The target is 5-formyltetrahydrofolate cyclo-ligase from Pseudomonadota.

Target sequence: MKTVRKEKKSARLSMSNAVVGEKSSIIIKNLLKLNYLDEGNKVAAFYSFQNEPETKKLIKHLWSKEKGVYLPVTHEGSLRFFNYHSDSQLLINRFGIKEPDIDQAEEIQIQSIDIILMPLVAFDHSCNRIGMGSGFYDKALSALDDSKNRTHLIGLAYDFQKVEEIKPNKWDIPLDCIVTEKKVYHS

Starting nanobody, numbered sequentially along its chain: QVKLQESGGGLVQPGGSLRLSCASSVPIFFFGRMGWYRQAPGKQRELVAGINAIGITDYADSVKGRFTISRDDAKNTVFLQMNSLTTEDTAVYYCNAADLEAYEIEEYWGQGTQVTVSS

Computed backbone of the complex, before any changes:
Amino acid sequence: MKTVRKEKKSARLSMSNAVVGEKSSIIIKNLLKLNYLDEGNKVAAFYSFQNEPETKKLIKHLWSKEKGVYLPVTHEGSLRFFNYHSDSQLLINRFGIKEPDIDQAEEIQIQSIDIILMPLVAFDHSCNRIGMGSGFYDKALSALDDSKNRTHLIGLAYDFQKVEEIKPNKWDIPLDCIVTEKKVYHS
Amino acid sequence: QVKLQESGGGLVQPGGSLRLSCASSVPIFFFGRMGWYRQAPGKQRELVAGINAIGITDYADSVKGRFTISRDDAKNTVFLQMNSLTTEDTAVYYCNAADLEAYEIEEYWGQGTQVTVSS
């Protein structure tokens, strides 16, 4: 897993800004063809870091459709989600990641989010994913109630991040789908 | 298997200078942030200086204007130039690196290098 993470991260970081922009536009186009975003009103996105798929144009589109947009903030080995309004300013944390100002932004409970879009390091055809191994998204997602869970979990990735097989841990939560510039993978 | 190795510590007179180096076993462009911390005897470890992946730096107030953090990605090394040293700068200096992926944070620490400022 650490060797795969290193290889995929190196490949991601080697892309030019132009390639990232081109692939990100296609990823967003493929995502918008899915019914999930037509039906969901509260969407947790992410702000791209280190050549992750760019989400700025998607966020603007969601605002134009009057959707609520939320961004993650790291907290005690997990994630909390805060609103991001079109007139809001983002802070840059000590790692260089843009995030909501938690003193100004309103927090949303994860159970109230309709769609969670997340970055990843690698994925397989069954929509299992690799992160760093600390499970921040998995820990946050563990609060979802299985019997009442309608939250859709969608990964945004480049197609080169696909691997043949990932063996998930018991607590790992697979995604509903993963959208790349080449295709959409369904679990 | 990330390993950070500090070097460049030693004994120096007040007003003197030292340059610390932190060599990484992996390319440092993988880290979202690297930095230096120090710990004097009987005190808590404290931030000295940090530098993120795009070159933005931050410093503790006690070292601003005297210390400079820099990075050399080709050598996988972060440096701390320490000028105008005082006895208050005596401490073990630790290199720190933070790997960030999908909002997950993993920190790595070197073993430390002793800096002693004494006449």

Binding has not been measured, and every structure and outcome here is a computed prediction.

With E101N/I105M, the binder's predicted hold on the target loosens sharply. In the starting design, E101 of the CDR3 loop forms salt bridges with the target's R5, K9 and R12, while I105 rests against the target's T74 and F95. The variant has no reliable placement on the target. Losing a negative charge among basic residues is a plausible cause, though the two swaps cannot be separated. The starting sequence remains the working design.

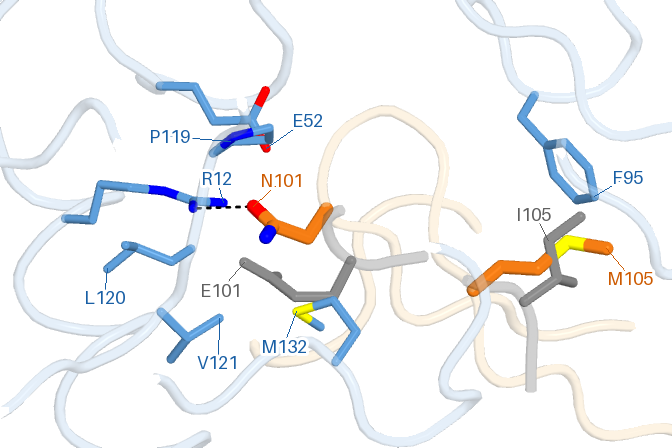
E101N/I105M near the target's R12, F95 and M132, with old side chains in gray, new ones in orange and target residues in blue. Each close-up shows one of several predicted models, with close polar atoms joined by dashes; the text goes by what most predictions agree on, which may be fewer bonds.

According to the prediction, E104N makes the binder about as good at holding the target as before. The CDR3 glutamate hydrogen-bonds to the backbone of the target loop from M132 to F136. The shorter, neutral asparagine keeps only the bonds to G135 and F136, which suggests that neither the charge nor the full reach is essential. The swap is not kept.

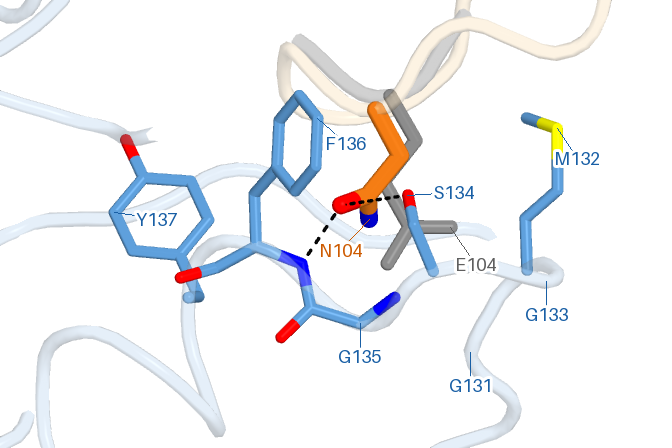
E104N beside the target loop from G131 to Y137.

The computed effect of E107Y is unfavorable for binding. E107, in CDR3, only grazes the target's R94, yet with tyrosine there the model cannot settle on a complex. A loose attraction between opposite charges may matter, but so faint a contact does not really explain the loss. The glutamate stays.

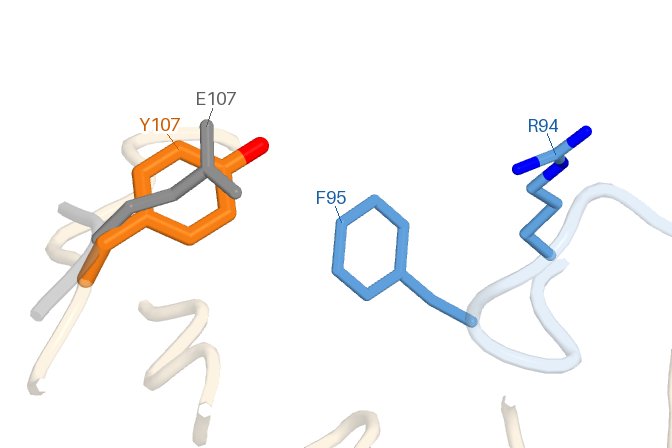
E107Y near the target's R94 and F95.

With L100V, the modelled grip tightens. The CDR3 leucine lies against the target's F49, F95 and I97, and its backbone hydrogen-bonds to the target's K9. Valine keeps that bond and the contacts with F49 and I97, but no longer reaches F95. Nearby, the binder's E101 now leans on K9, while its E104 loses bonds to the target's G133 and S134. A smaller hydrophobic side chain may let the loop sit more comfortably, although the contacts show no obvious net gain. L100V joins the working design.

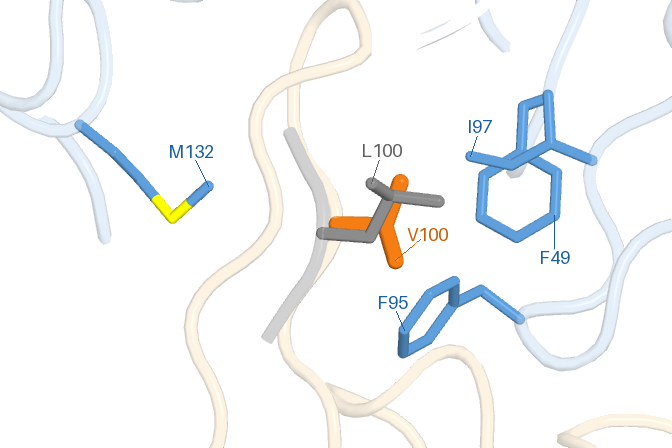
L100V among the target's F49, F95, I97 and M132.

The prediction has D99E/Y103R making the binder better at holding the target. Both swaps are in CDR3. D99 pairs with the target's R5 and K9, and the longer glutamate reaches K6 too. Y103 sits among the target's F46, P72, L79, I97 and Y137 and hydrogen-bonds to the backbone of Y47. Arginine keeps that bond, lays its long stem against L79, I97 and Y137, and adds a salt bridge to the target's E52.

Elsewhere, the binder's N52 and V100 pick up the target's F95, while its E101 lets go of R5. Better charge pairing could account for the gain, but neither swap can be credited alone. Both are carried forward.

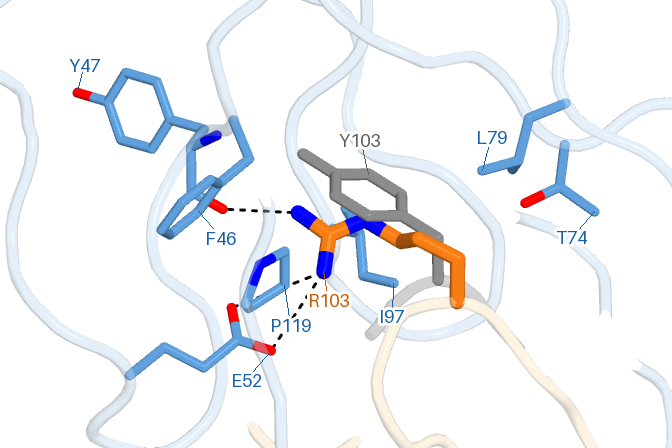
Y103R surrounded by the target's F46, Y47, E52, L79 and I97.

For A53P/R103G, the predicted effect on binding is unfavorable. Position 53, in CDR2, only brushes the target as either alanine or proline. Glycine at 103 gives up the arginine's salt bridge and packing, leaving a backbone hydrogen bond to the target's T74. Emptying that pocket is the likelier cause, though proline could also constrain CDR2. Neither swap is kept.

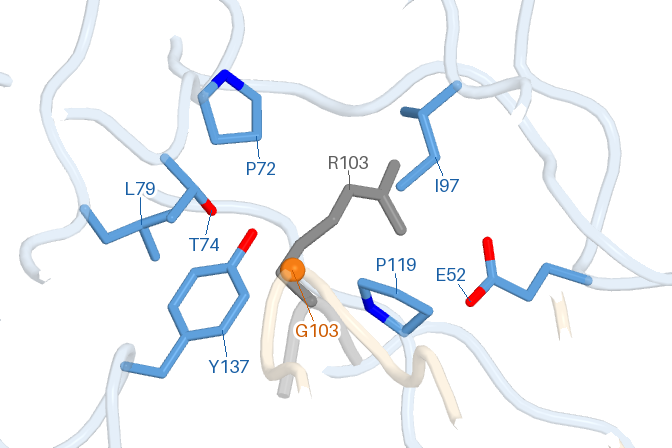
R103G with the target's E52, T74, L79, I97 and Y137.

With G32D/A102E, the computed hold becomes far weaker. G32, in CDR1, lies just within reach of the target's F49, Q50 and F95, and A102, in CDR3, sits against the target's P119. No dependable structure emerges for this variant. Both swaps put a larger, charged group beside largely nonpolar surface, so either could be responsible, and both are dropped.

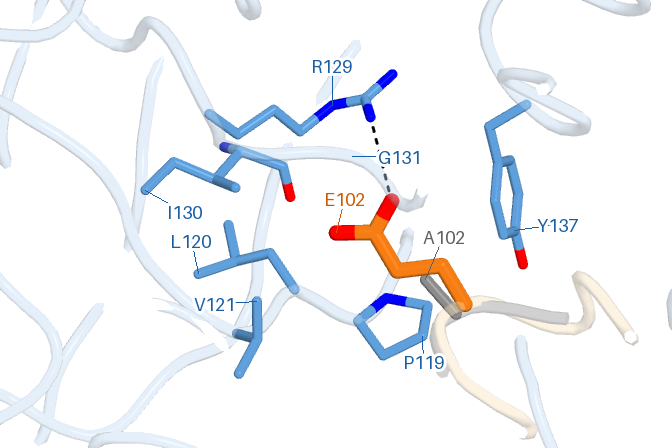
A102E near the target's P119, L120, V121 and Y137.

By the model's account, E106S leaves the binder no better or worse at holding the target. Glutamate and serine at this CDR3 position both make only glancing contact with the target's M132, so the charge seems to contribute little. The working design keeps E106.

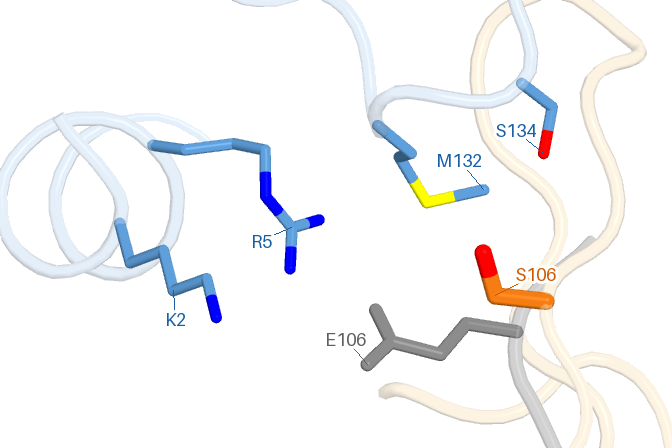
E106S near the target's K2, R5, M132 and S134.

G32R/R33F comes out neutral for predicted binding. In CDR1, the new R32 spreads across the target's F49, Q50 and F95 and hydrogen-bonds to the backbone of F95 and G96. Phenylalanine at 33 still touches F95 and removes a positive charge from beside the target's R94, but it forfeits the old arginine's hydrogen bond to that residue's backbone. The binder's V100 also loses its bond to the target's K9. Gains and losses may simply cancel, and the pair is not adopted.

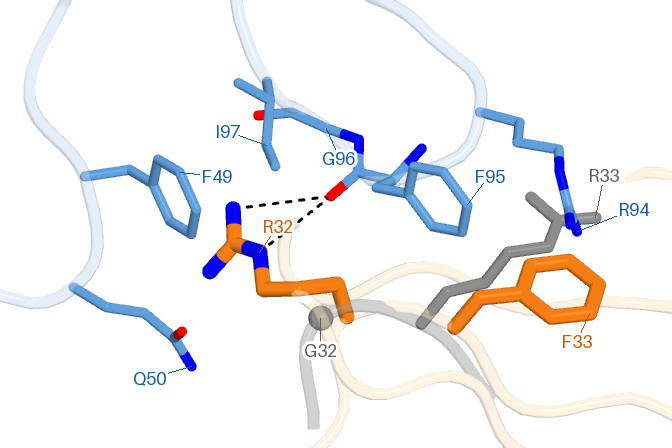
G32R/R33F against the target's F49, Q50, R94, F95 and G96.

With G32K, the expected hold loosens drastically. Glycine hardly touches the target's F49, Q50 and F95, and with lysine in its place no convincing complex forms. Size or positive charge alone cannot be the explanation, since arginine was tolerated here. That variant also removed R33, however, so perhaps adjacent positive charges are the problem, or lysine cannot reproduce arginine's hydrogen bonds. G32 stays.

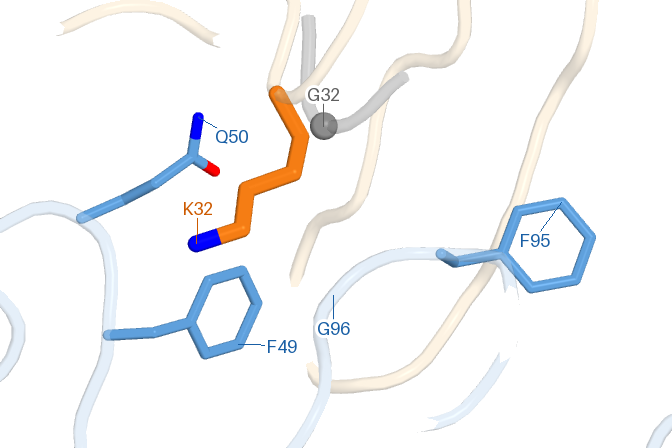
G32K near the target's F49, Q50, F95 and G96.

According to the model, I56A/V100I makes the binder worse at holding the target. Position 56, in CDR2, has no lasting contact before or after. Isoleucine at 100 keeps valine's contacts and adds the target's I97, but the binder's F29 loses a backbone hydrogen bond to the target's Q50, and its N52 leaves F95. As with leucine, the extra bulk may shift the loops, though an indirect effect of I56A cannot be excluded. The variant is set aside.

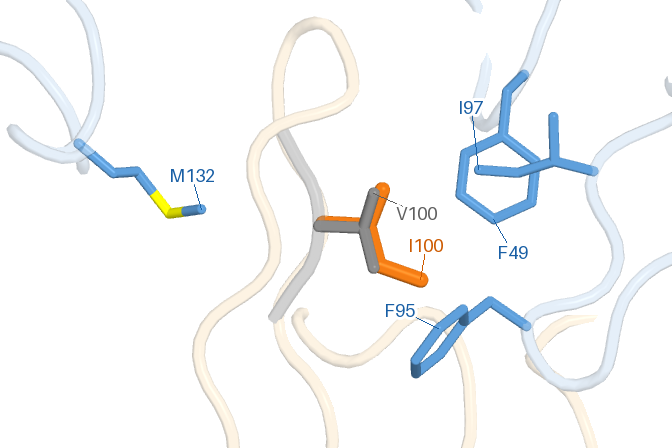
V100I among the target's F49, F95, I97 and M132.

The predicted effect of F31W/E99R is strongly unfavorable for binding. F31, in CDR1, only skims the target's Q50, whereas the binder's E99 forms salt bridges with the target's R5, K6 and K9. The model finds no trustworthy arrangement for the variant. An arginine facing that basic helix should be repelled, although the bulkier tryptophan may contribute too. Neither swap goes forward.

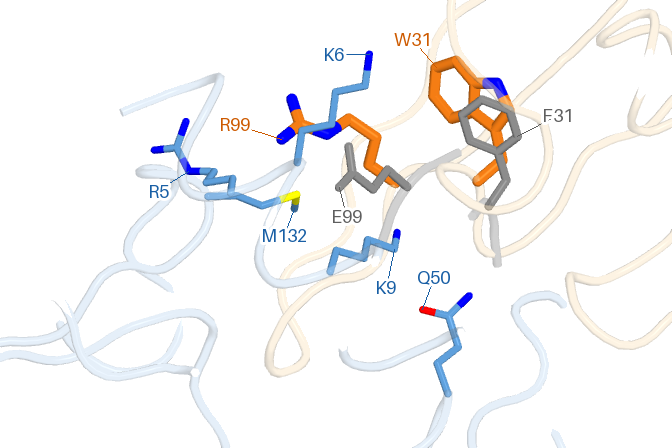
F31W/E99R with the target's R5, K6, K9, Q50 and M132.

With E101K, the modelled hold is far looser. The glutamate pairs with the target's K9 and R12 and packs against V121 and M132, while the lysine variant cannot be placed with confidence. This swap stands alone, so the loss belongs to position 101. Attraction to the basic helix probably turns into repulsion, outweighing any benefit from the target's acidic E52 nearby. E101 is retained.

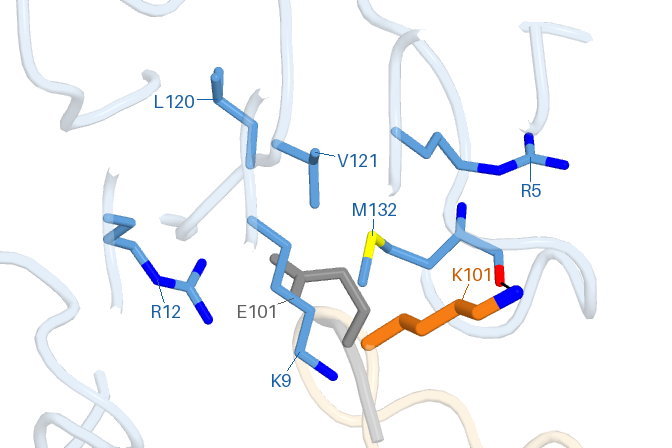
E101K near the target's R5, K9, R12, V121 and M132.

The prediction is that E104D makes the binder better at holding the target. Aspartate keeps the hydrogen bonds to the target's G135 and F136 backbone and gives up the one to M132. Next door, the binder's R103 changes partners, leaving the target's Y47 and E52 for the backbone of P72 and a salt bridge with the target's own E99. Asparagine made the same loop bonds in an earlier background without a gain, so a short side chain that is also charged may suit these backbone amides best. E104D enters the working design.

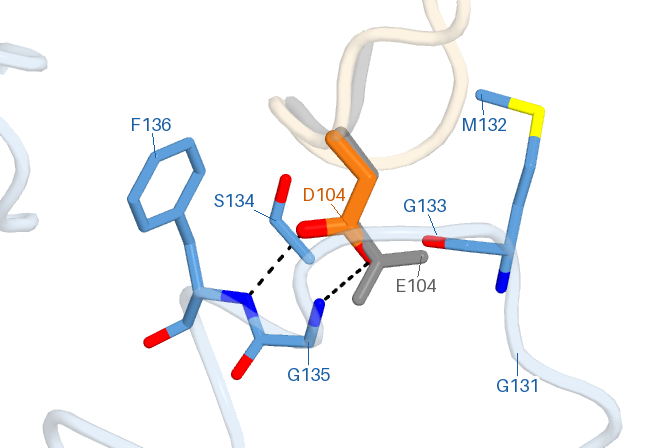
E104D beside the target loop from G131 to F136.

E101Y is computed to be unfavorable for binding. Tyrosine lies along the target's R5, K6, K9 and V121 but cannot replace the glutamate's salt bridges to K9 and R12. The binder's E99 also loses its bridge to R5. As with the asparagine and lysine variants, the result points to a need for negative charge at 101, with packing a poor substitute. The swap is dropped.

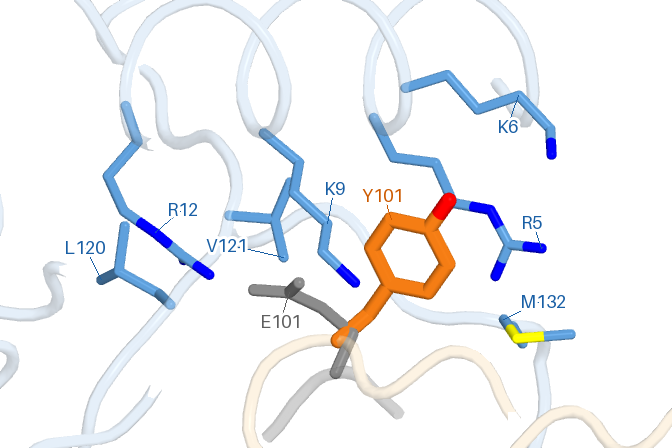
E101Y with the target's R5, K6, K9, R12 and V121.

With D58E, the predicted hold is essentially unchanged. Neither acid at this CDR2 position makes a consistent contact with the target, so the longer side chain has little to act on. The working design keeps D58.

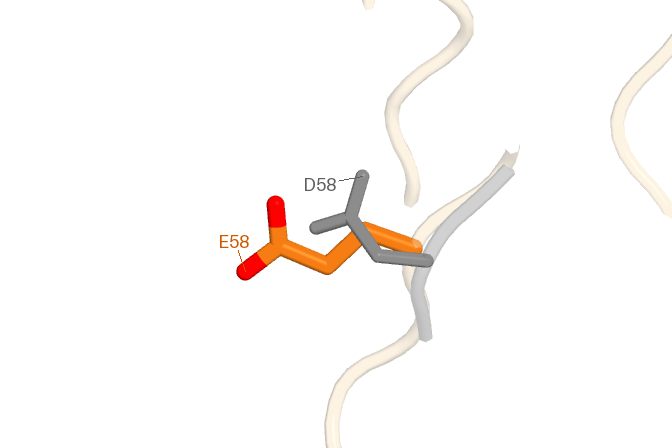
D58E, with no target residue close enough to be drawn.

The best design overall carries D99E/L100V/Y103R/E104D, all in CDR3. It is predicted to bind far better than the start, with moderate confidence in the modelled interface.

Final sequence: QVKLQESGGGLVQPGGSLRLSCASSVPIFFFGRMGWYRQAPGKQRELVAGINAIGITDYADSVKGRFTISRDDAKNTVFLQMNSLTTEDTAVYYCNAAEVEARDIEEYWGQGTQVTVSS

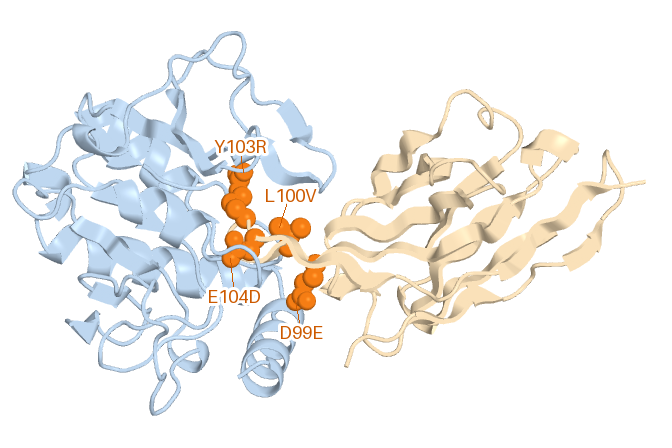
The whole final complex, with the target in pale blue, the binder in pale orange and the side chains that differ from the start as orange spheres.

Against this target, the predictions favor a CDR3 that matches each patch of the site in turn. Glutamates at binder positions 99 and 101 face the basic helix bearing the target's R5, K9 and R12, with the evidence clearest for 101. A compact valine at 100 suits the target's F49 and F95, and alanine at 102 fits against its P119. At 103, a long arginine can pack on the target's L79 and I97 while reaching an acidic partner. At 104, a short aspartate meets the backbone of the target's G135 and F136. The binder's F29 and F30 add aromatic packing on the helix, though neither was varied.

The predictions argue against removing or reversing the negative charges facing that helix, placing lysine at 32 beside R33, or putting tyrosine at 107. Less certainly, because the swaps came in pairs, they disfavor glycine at 103 and an acid at 32 or 102. The swaps tried at 58 and 106 make little difference, and extra contacts alone are no guarantee of a better predicted hold.